Predicted effects of mutations in a nanobody against a DUF4468 domain-containing protein

The target is a DUF4468 domain-containing protein from Roseivirga (the sequence may be one domain of it), and the binder is a nanobody.

Target sequence: MIMNRNILYVCCILLLSFSGVSKAQSSSYPQIQKLLNQTKGQRLIKDMFENESLVSQSITVNSFTIVKKDKDLGQLETRYYDVPWEDKFRVGCADVKHNKKLIECDFYFEKDFKYTLKWLNDNDEATEHKTSIISVYLIKKDKNRDEFFDQIRPFRSN

Starting nanobody, numbered sequentially from its first residue, not by an antibody scheme: QVQLVESGGGLVQAGGSLRLSCAASGSISSILSMGWYRQAPGKERELVAAIFSNGFIRYADSVKGRFTISRDNAKNTVYLQMNSLKPEDTAVYYCNFILRPDNSKSADFDRYWGKGTPVTVSS

Backbone model:
């Protein structure tokens, strides 16, 4: 049985989240992924001693993975597990200081969840940590920002 | 807050040796990597050596076989043993730590740099 039964179950349990959470969660991830894919190769830090860029960002119903590349040290993967996208969260966005083409959107959740850090190029072992915040990058266009918020805003309090 | 304190630079004749040290102090979270970079006048900064959390080591090709990176995790210290030094090794050497922040709002990492220690290799 695939994801549809789980989505329907969530909608039946949470009356206030029925139309917002279920609809946004079930329909938004492929569109959000397309917005995330636009950021491939974008530079995050550009100064004398540091050169960092985005390799990829990927999202699922309960996860998020971001890979960044350091010019000298290789690729660092951050993988978030059991991300409570269906729960209440806040989102704030700001310009990326060193790249005018990007905005950084921070998701603030009410509970902690696990993430791992791993250097991909050197057989490094992943280390486990906890956070309640995920930072996501988007190409800075008014349409992209509005679409992202519409698709990822399933359940918000005022 | 983290401070990096470098030592061991100086003037040495070609064929000689130096040992650089860099100790981190302050609120040290988990260390992802420690390393050494160098910058000669008029050139871009380049990686010399890095040691990752799992003990994997990376060297620049120009220093393989002559330089050895090592660490003392109990002291949050990284070392660079530089043997068979050449005039082209003349540069300012910077240590670098990459740490995972404890109370970060995101799972990003923090980069810390030393002030640099000059190394001059005379002919």

Structures and outcomes alike are computed: every change in binding described here is a prediction, not a measurement.

The first mutant carries D108N + R111Y, both in CDR3, and is a better predicted binder than the starting design. In the start, the binder's Asp108 forms a salt bridge with the target's Lys68 but also sits close to Glu104, another negative charge. Asn108 hydrogen-bonds to Lys68 and Tyr137 instead. The binder's Arg111 has a salt bridge with Asp70 and contact with Glu50; Tyr111 keeps both neighbors, hydrogen-bonding to Asp70, and adds Ile45. A plausible reason for the gain is that neutral Asn108 no longer repels Glu104, though the two mutations can't be separated. Both are carried forward, so this is now the working design.

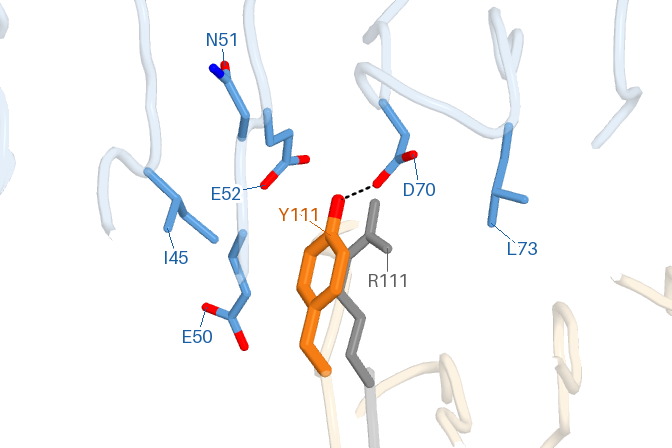
Close-up of R111Y, with the old side chain in gray, the new one in orange and target residues, including Ile45, Glu50 and Asp70, in blue. Each close-up shows one of several predicted models, with close polar atoms joined by dashes; the discussion ignores those that don't recur across predictions.

Next comes S104D + N108S, again in CDR3. This mutant is level with the working design, which stays as it is. The backbone of binder residue 104 keeps its hydrogen bond to the target's Thr131, and the new Asp104 side chain also touches Ile133. Ser108 still hydrogen-bonds to Lys68 but gives up Tyr137, probably because serine is shorter than asparagine. Farther off, Tyr111 loses its contact with Ile45 and Trp113 its hydrogen bond to Glu50. Small gains and losses seem to offset each other.

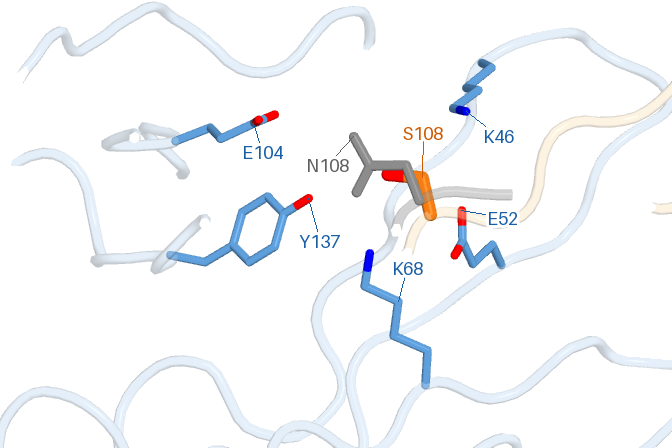
Close-up of N108S with target residues Lys68, Glu104 and Tyr137.

S33T + R58N changes one residue in CDR1 and one in CDR2. It is predicted to leave binding about the same, so neither mutation is kept. Ser33 only grazes the target's Leu73, whereas the bulkier Thr33 sits against both Leu73 and Trp119. Arg58 hydrogen-bonds to the backbone of Leu73; Asn58 loses that and has only a slight contact with Asp72. Meanwhile the binder's Arg45 picks up a salt bridge with Asp72 and a hydrogen bond to the backbone of Phe49, which may make up for the loss at 58.

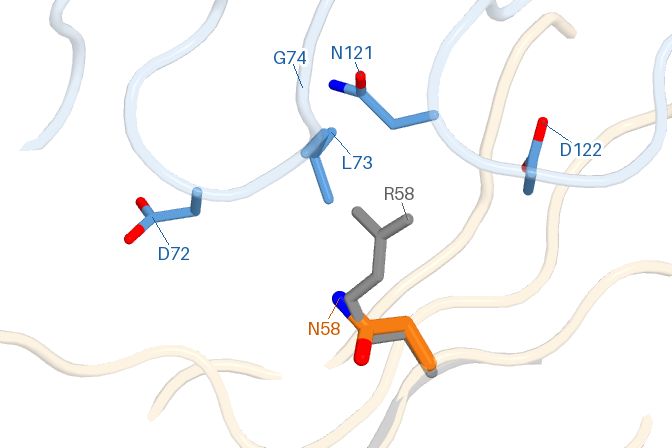
Close-up of R58N with target residues Asp72, Leu73 and Asn121.

The mutant F52Y + Y111N pairs a CDR2 change with a CDR3 change. It is predicted to weaken binding by a wide margin, and the working design stands. Before the change, Phe52 lies against the target's Leu73 and Trp119, while Tyr111 touches Ile45, Glu50 and Asp70 and hydrogen-bonds to Asp70. Neither new side chain can be placed reliably in the model, so their contacts are unknown. Asparagine is smaller than tyrosine and has no aromatic ring, which may matter at 111, but this pair alone doesn't show which mutation does the harm.

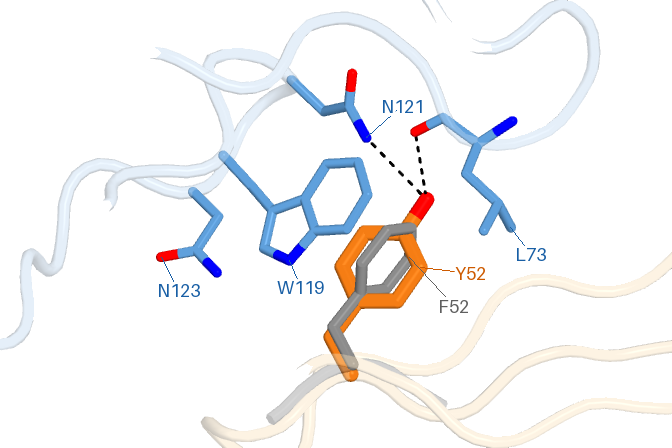
Close-up of F52Y with target residues Leu73, Trp119 and Asn121.

F52N + R58T + Y111L is also far inferior by the score, and none of it is kept. The positions are familiar: Phe52 on Leu73 and Trp119, Arg58 hydrogen-bonded to the backbone of Leu73, and Tyr111 on Ile45, Glu50 and Asp70. The model gives no trustworthy position for any of the three replacements. Two aromatic rings and a long, charged side chain go at once, so a large loss is unsurprising, but it can't be divided among them.

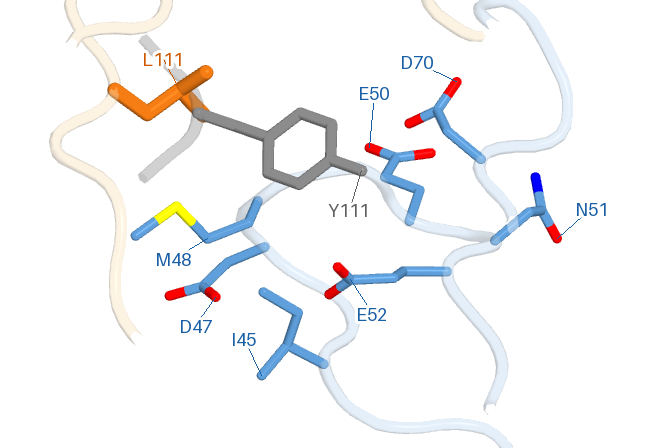
Close-up of Y111L with target residues Ile45, Glu50 and Asp70.

In L32R + S106H, the first mutation is in CDR1 and the second in CDR3. The complex is predicted to be strongly destabilized, and the working design is unchanged. The binder's Leu32 lightly touches a largely greasy patch of the target: Leu76, Leu117 and Trp119. Ser106 touches Ser135 and hydrogen-bonds to it. Where Arg32 and His106 end up is unclear. A likely problem is placing a charged arginine against that greasy patch, but the histidine, much larger than serine, could also contribute.

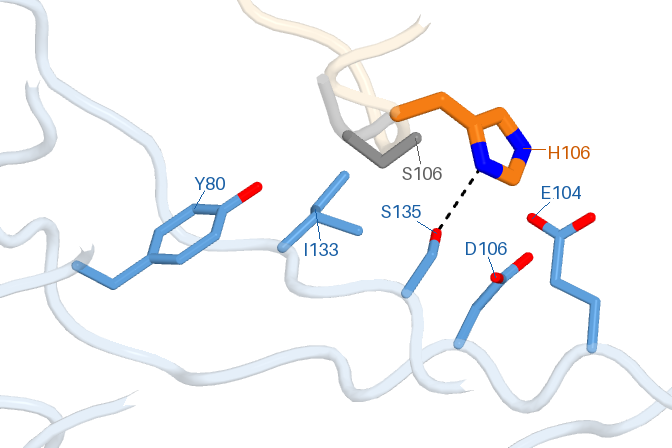
Close-up of S106H with target residues Glu104, Ile133 and Ser135.

A50L + S106M + A107F puts larger side chains at one CDR2 position and two neighboring CDR3 positions. This mutant is a far poorer predicted binder and is dropped. Ala50 has only a slight contact with the target's Leu73, Ser106 hydrogen-bonds to Ser135, and Ala107 lies against Thr78. The new side chains have no dependable placement. Crowding is a reasonable suspicion, since all three residues grow, and methionine also can't replace the serine's hydroxyl.

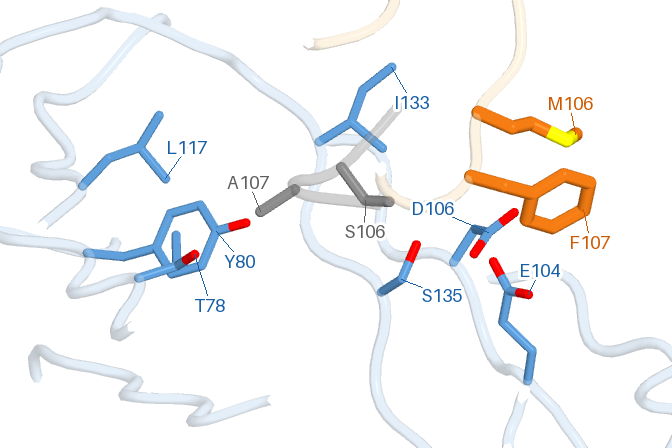
Close-up of A107F and S106M, laid onto the earlier design's pose, with target residues Thr78, Tyr80, Ile133 and Ser135.

S53M + Y111L combines CDR2 and CDR3 again. The mutant is inferior to the working design, plainly though not drastically, and is not adopted. Ser53 merely grazes the target's Trp119, so little contact is at stake there, while Tyr111 has its contacts with Ile45, Glu50 and Asp70. Neither replacement has a reliable pose. Leucine can't make tyrosine's side-chain hydrogen bond to Asp70 and has no ring, which may explain part of the loss; the effect of Met53 remains unknown.

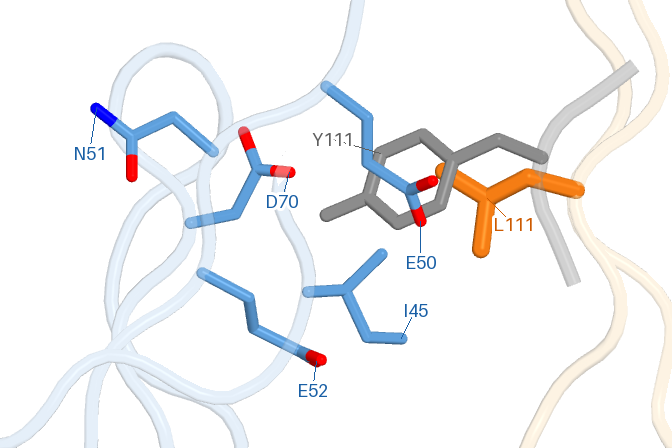
Close-up of Y111L with target residues Ile45, Glu50 and Asp70.

F52Y + S53A changes two adjacent CDR2 residues. Predicted binding is essentially unchanged, and the working design stays. Tyr52 keeps Phe52's contacts with Leu73 and Trp119, and its side chain adds a hydrogen bond to the backbone of Leu73. Ala53 has no lasting contact with the target. Elsewhere, Arg58 loses its own hydrogen bond to the Leu73 backbone, so one bond may simply replace the other. Because F52Y is tolerated here, suspicion for the earlier drop of F52Y + Y111N shifts toward Y111N.

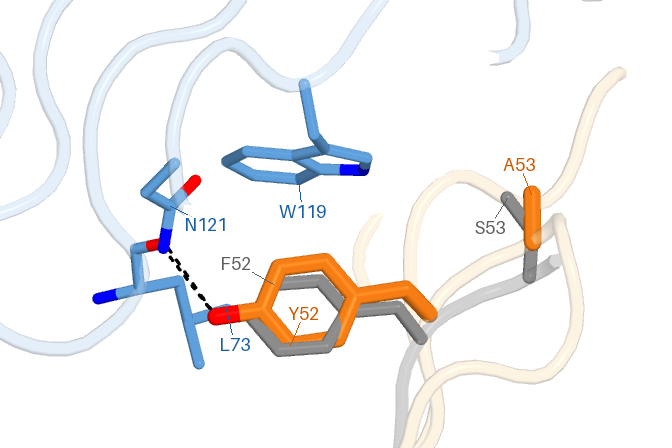
Close-up of F52Y and S53A with target residues Leu73, Trp119 and Asn121.

F56L + R58K, both in CDR2, is another mutant that scores about even with the working design, so nothing changes. Phe56 sits on the target's Asp122, and Leu56 moves to the neighboring Asn121. Lys58 replaces Arg58's hydrogen bond to the backbone of Leu73 with one to the backbone of Asp72. Lysine is also long and positively charged, which probably explains why it can do a similar job beside Asp72.

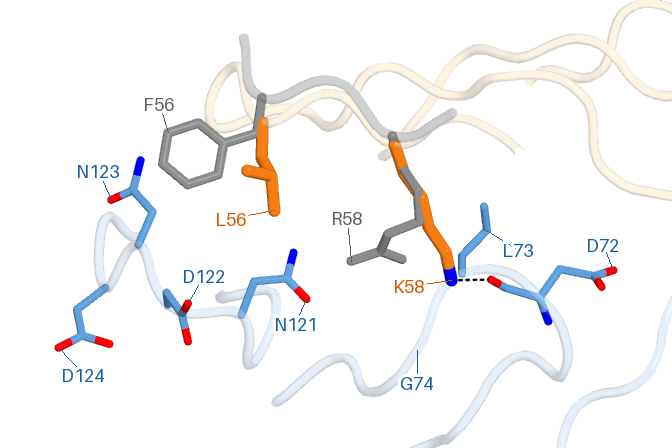
Close-up of R58K and F56L with target residues Asp72, Leu73, Asn121 and Asp122.

A50M + S53D + S104Q is a poorer predicted binder than the working design, and is set aside. Met50 makes fuller contact with the target's Leu73 than Ala50 does, and Asp53 grazes Thr127 where Ser53 grazed Trp119. At 104, the backbone hydrogen bond to Thr131 disappears, leaving Gln104 with a slight contact to Ile133. A new salt bridge between the binder's Glu44 and the target's Lys71 doesn't rescue the mutant. The lost backbone bond may be part of the cause, but the three mutations aren't separated.

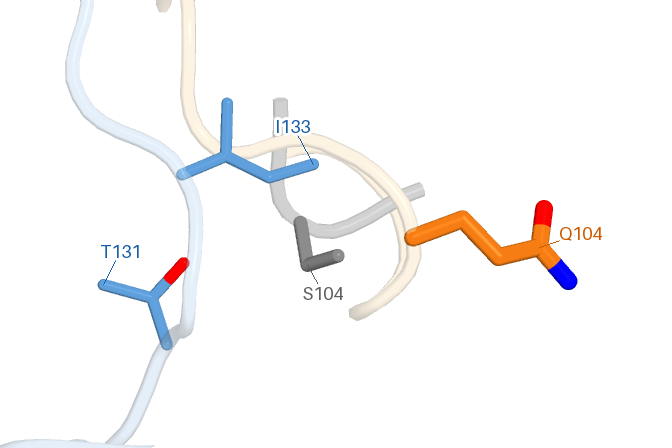
Close-up of S104Q with target residues Thr131 and Ile133.

With F56W + R58I + Y111G, two CDR2 residues and one in CDR3 change together. Binding is predicted to weaken greatly, and the working design remains. The starting contacts are Phe56 on Asp122, Arg58 with the backbone of Leu73, and Tyr111 on Ile45, Glu50 and Asp70. None of the new residues is placed with confidence. Glycine has no side chain to replace tyrosine's contacts, and isoleucine can't form arginine's hydrogen bond; either loss could contribute, as could the larger Trp56.

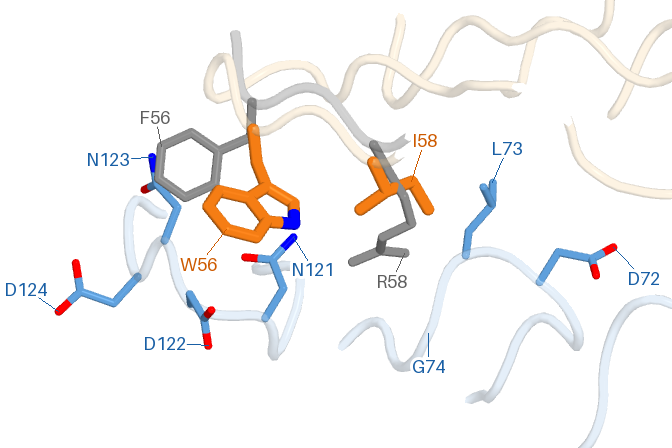
Close-up of R58I and F56W with target residues Asp72, Leu73, Asn121 and Asp122.

S106T + F109Y + Y111F stays within CDR3. It is neither better nor worse to any meaningful degree, and the working design is retained. Thr106 loses the hydrogen bond to the target's Ser135 and keeps slight contacts with Ile133 and Ser135. Tyr109 leaves Glu52 and Leu76 for Leu117. Phe111 stays against Glu50 and Asp70 without the hydrogen bond to Asp70. The result suggests that the aromatic ring at 111 matters more than its hydroxyl, although changes elsewhere could be hiding a cost.

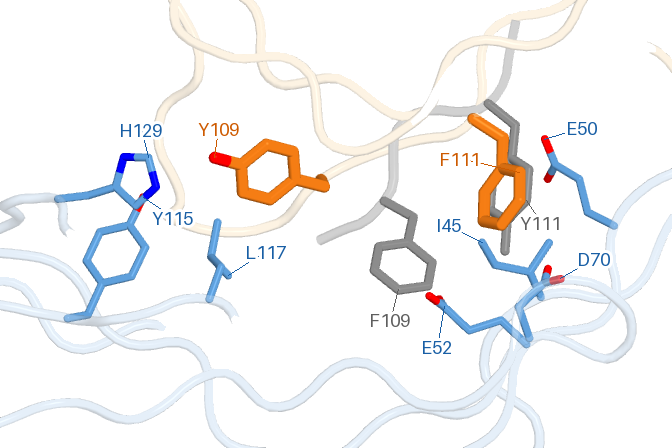
Close-up of Y111F and F109Y with target residues Glu50, Asp70, Leu76's neighbor Leu117, and Tyr115.

S30T + F52Y + N54S touches CDR1 once and CDR2 twice. This mutant is predicted to strengthen binding, and all three mutations enter the working design. Thr30 lightly meets the target's Leu117 and His129, where Ser30 had no steady contact. Tyr52 keeps Leu73 and Trp119, hydrogen-bonds to the backbone of Leu73, and also contacts and hydrogen-bonds to Asn121. Ser54 gives up Asn54's hydrogen bond to Asp124 and rests on Glu125. The polar hydroxyl of Tyr52 probably helps, but F52Y + S53A showed no gain, so the credit belongs to the group.

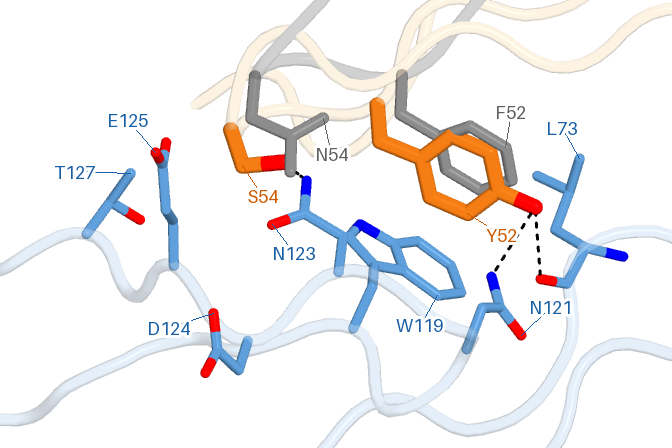
Close-up of F52Y and N54S with target residues Leu73, Trp119, Asn121, Asp124 and Glu125.

L32D + S53I now changes CDR1 and CDR2 of the updated design. It is a far poorer predicted binder, and neither mutation is carried forward. Leu32 lies against the target's Leu76 and Leu117, and its backbone hydrogen-bonds to Trp119. Ser53 only grazes Trp119. The model can't settle where Asp32 or Ile53 goes. A negative charge is a poor match for the greasy residues around 32, which is the likeliest reason, though Ile53 isn't cleared.

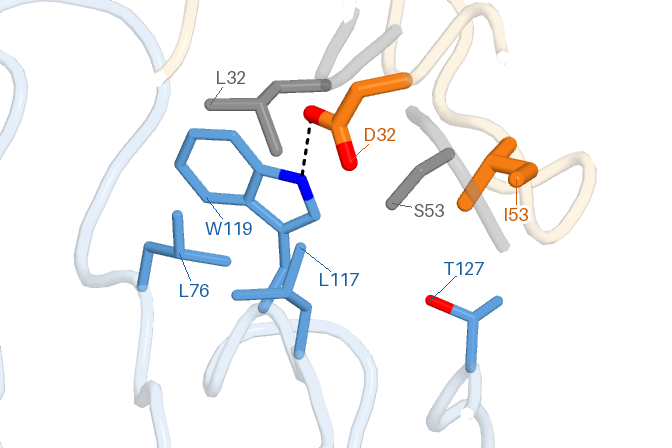
Close-up of L32D and S53I with target residues Leu76, Leu117, Trp119 and Thr127.

L32V + S54N makes a milder change at 32 and restores asparagine at 54. The mutant is still predicted to destabilize the complex, by a plain margin, so the working design holds. Val32 keeps the backbone hydrogen bond to Trp119 and touches that residue, but loses Leu76 and Leu117. Asn54 only grazes Glu125, and Tyr52 drops both its contact with Asn121 and its hydrogen bond there. Valine's smaller size may leave the greasy patch less well filled, while the share due to Asn54 is unknown.

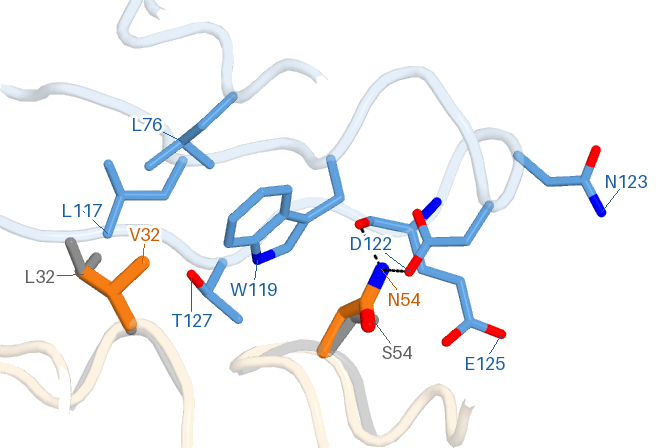
Close-up of L32V and S54N with target residues Leu76, Leu117, Trp119 and Glu125.

S53G + F109P changes one residue in CDR2 and one in CDR3. It is superior by the score, and both mutations join the working design. Gly53 grazes the target's Asp124 where Ser53 grazed Trp119. Pro109 has only a slight contact with Leu76, whereas Phe109 touched Glu52, Lys68 and Leu76. Direct contacts at these positions therefore don't explain the gain. Elsewhere, Arg58 regains its hydrogen bond to the backbone of Leu73, Ile98 meets Trp119 and Arg100 meets His129, while Leu32 loses Leu76 and Tyr52 loses its contact with Asn121. Proline is a rigid residue and may favor a helpful loop shape, but that is only a possibility.

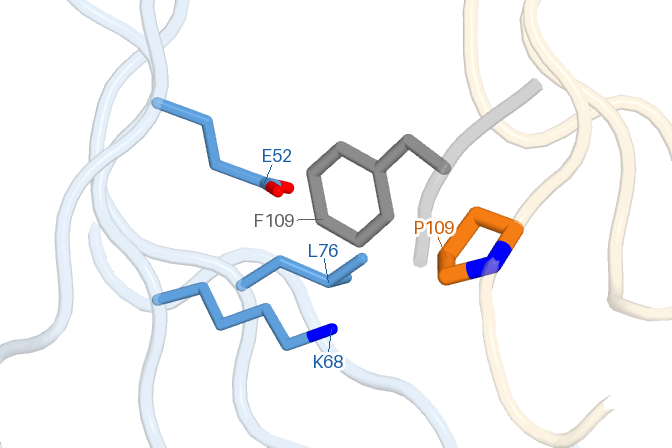
Close-up of F109P with target residues Glu52, Lys68 and Leu76.

L32F + S54R returns to CDR1 and CDR2. Predicted binding is far weaker, and the working design is left alone. Phe32 keeps Leu117 and the backbone hydrogen bond to Trp119, and even adds His129. Ser54, which in the working design hydrogen-bonds to Asp124 through both backbone and side chain, gives way to an Arg54 that touches Glu125 instead. Arg58's bond to the Leu73 backbone and Asn103's to Tyr115 also vanish. These losses point the same way as the result, but don't clearly account for its size, given that arginine near acidic residues might be expected to help.

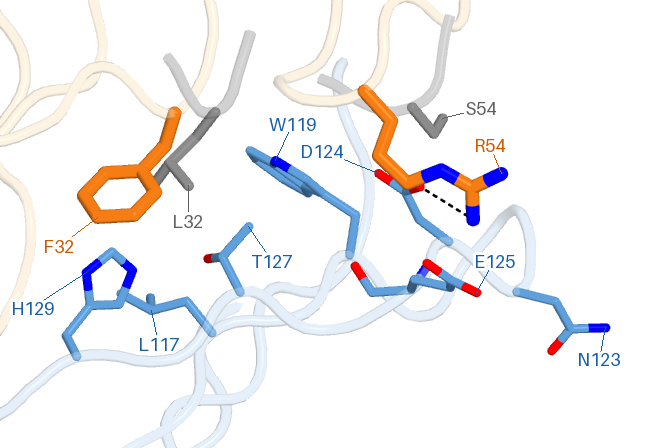
Close-up of L32F and S54R with target residues Leu117, Trp119, Asp124, Glu125 and His129.

The overall best is therefore the working design reached with S53G + F109P. Relative to the start it carries S30T + F52Y + S53G + N54S + D108N + F109P + R111Y, and it is predicted to bind far better.

Final nanobody: QVQLVESGGGLVQAGGSLRLSCAASGSISTILSMGWYRQAPGKERELVAAIYGSGFIRYADSVKGRFTISRDNAKNTVYLQMNSLKPEDTAVYYCNFILRPDNSKSANPDYYWGKGTPVTVSS

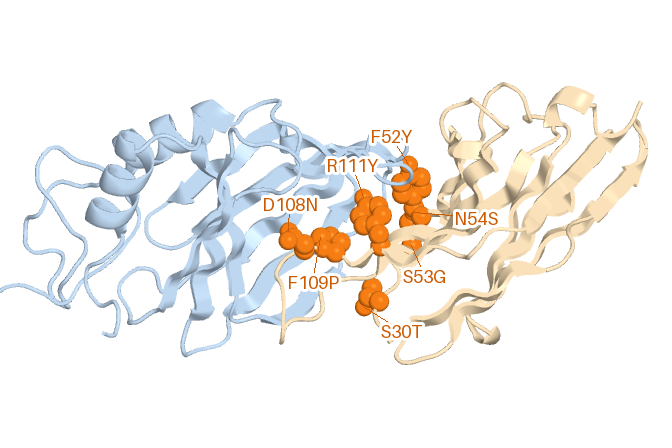
The whole final complex, with the target in pale blue, the binder in pale orange and the side chains that differ from the start as orange spheres.

What does this target want from a binder? The predictions favor a medium-sized greasy side chain at 32, facing the target's Leu117 and Trp119. Leucine is the best found there: mutants with arginine, aspartate, valine or phenylalanine all score worse, though each carries a second mutation. At 52 they favor an aromatic residue against Leu73 and Trp119; tyrosine can add a hydrogen bond to the backbone of Leu73, but phenylalanine is close behind when the two are compared alongside S53A.

At 111, an aromatic ring beside Glu50 and Asp70 looks valuable. Tyrosine is in the best design and phenylalanine appears tolerated, while every mutant with asparagine, leucine or glycine there does worse. At 108, a small, neutral, polar residue suits Lys68: asparagine also reaches Tyr137, serine is about as good, and the original aspartate sits near Glu104.

Position 58 seems to want a side chain that can hydrogen-bond to the backbone around Asp72 and Leu73. Arginine and lysine both serve, and asparagine is tolerated, so this is a preference and not a strict need. At 54, serine hydrogen-bonds well to Asp124 in the final design, and the mutants with asparagine or arginine in its place score worse, again with position 32 changed too. Glycine at 53 and proline at 109 are favored only as a pair, for reasons the contacts leave open.

As for what to avoid, the predictions advise against charge at 32 and loss of the ring at 111. They also urge caution with bulk at 50, 106 and 107, where the mutants with larger side chains mostly score worse, although threonine at 106 is tolerated and no single mutation there was tested alone.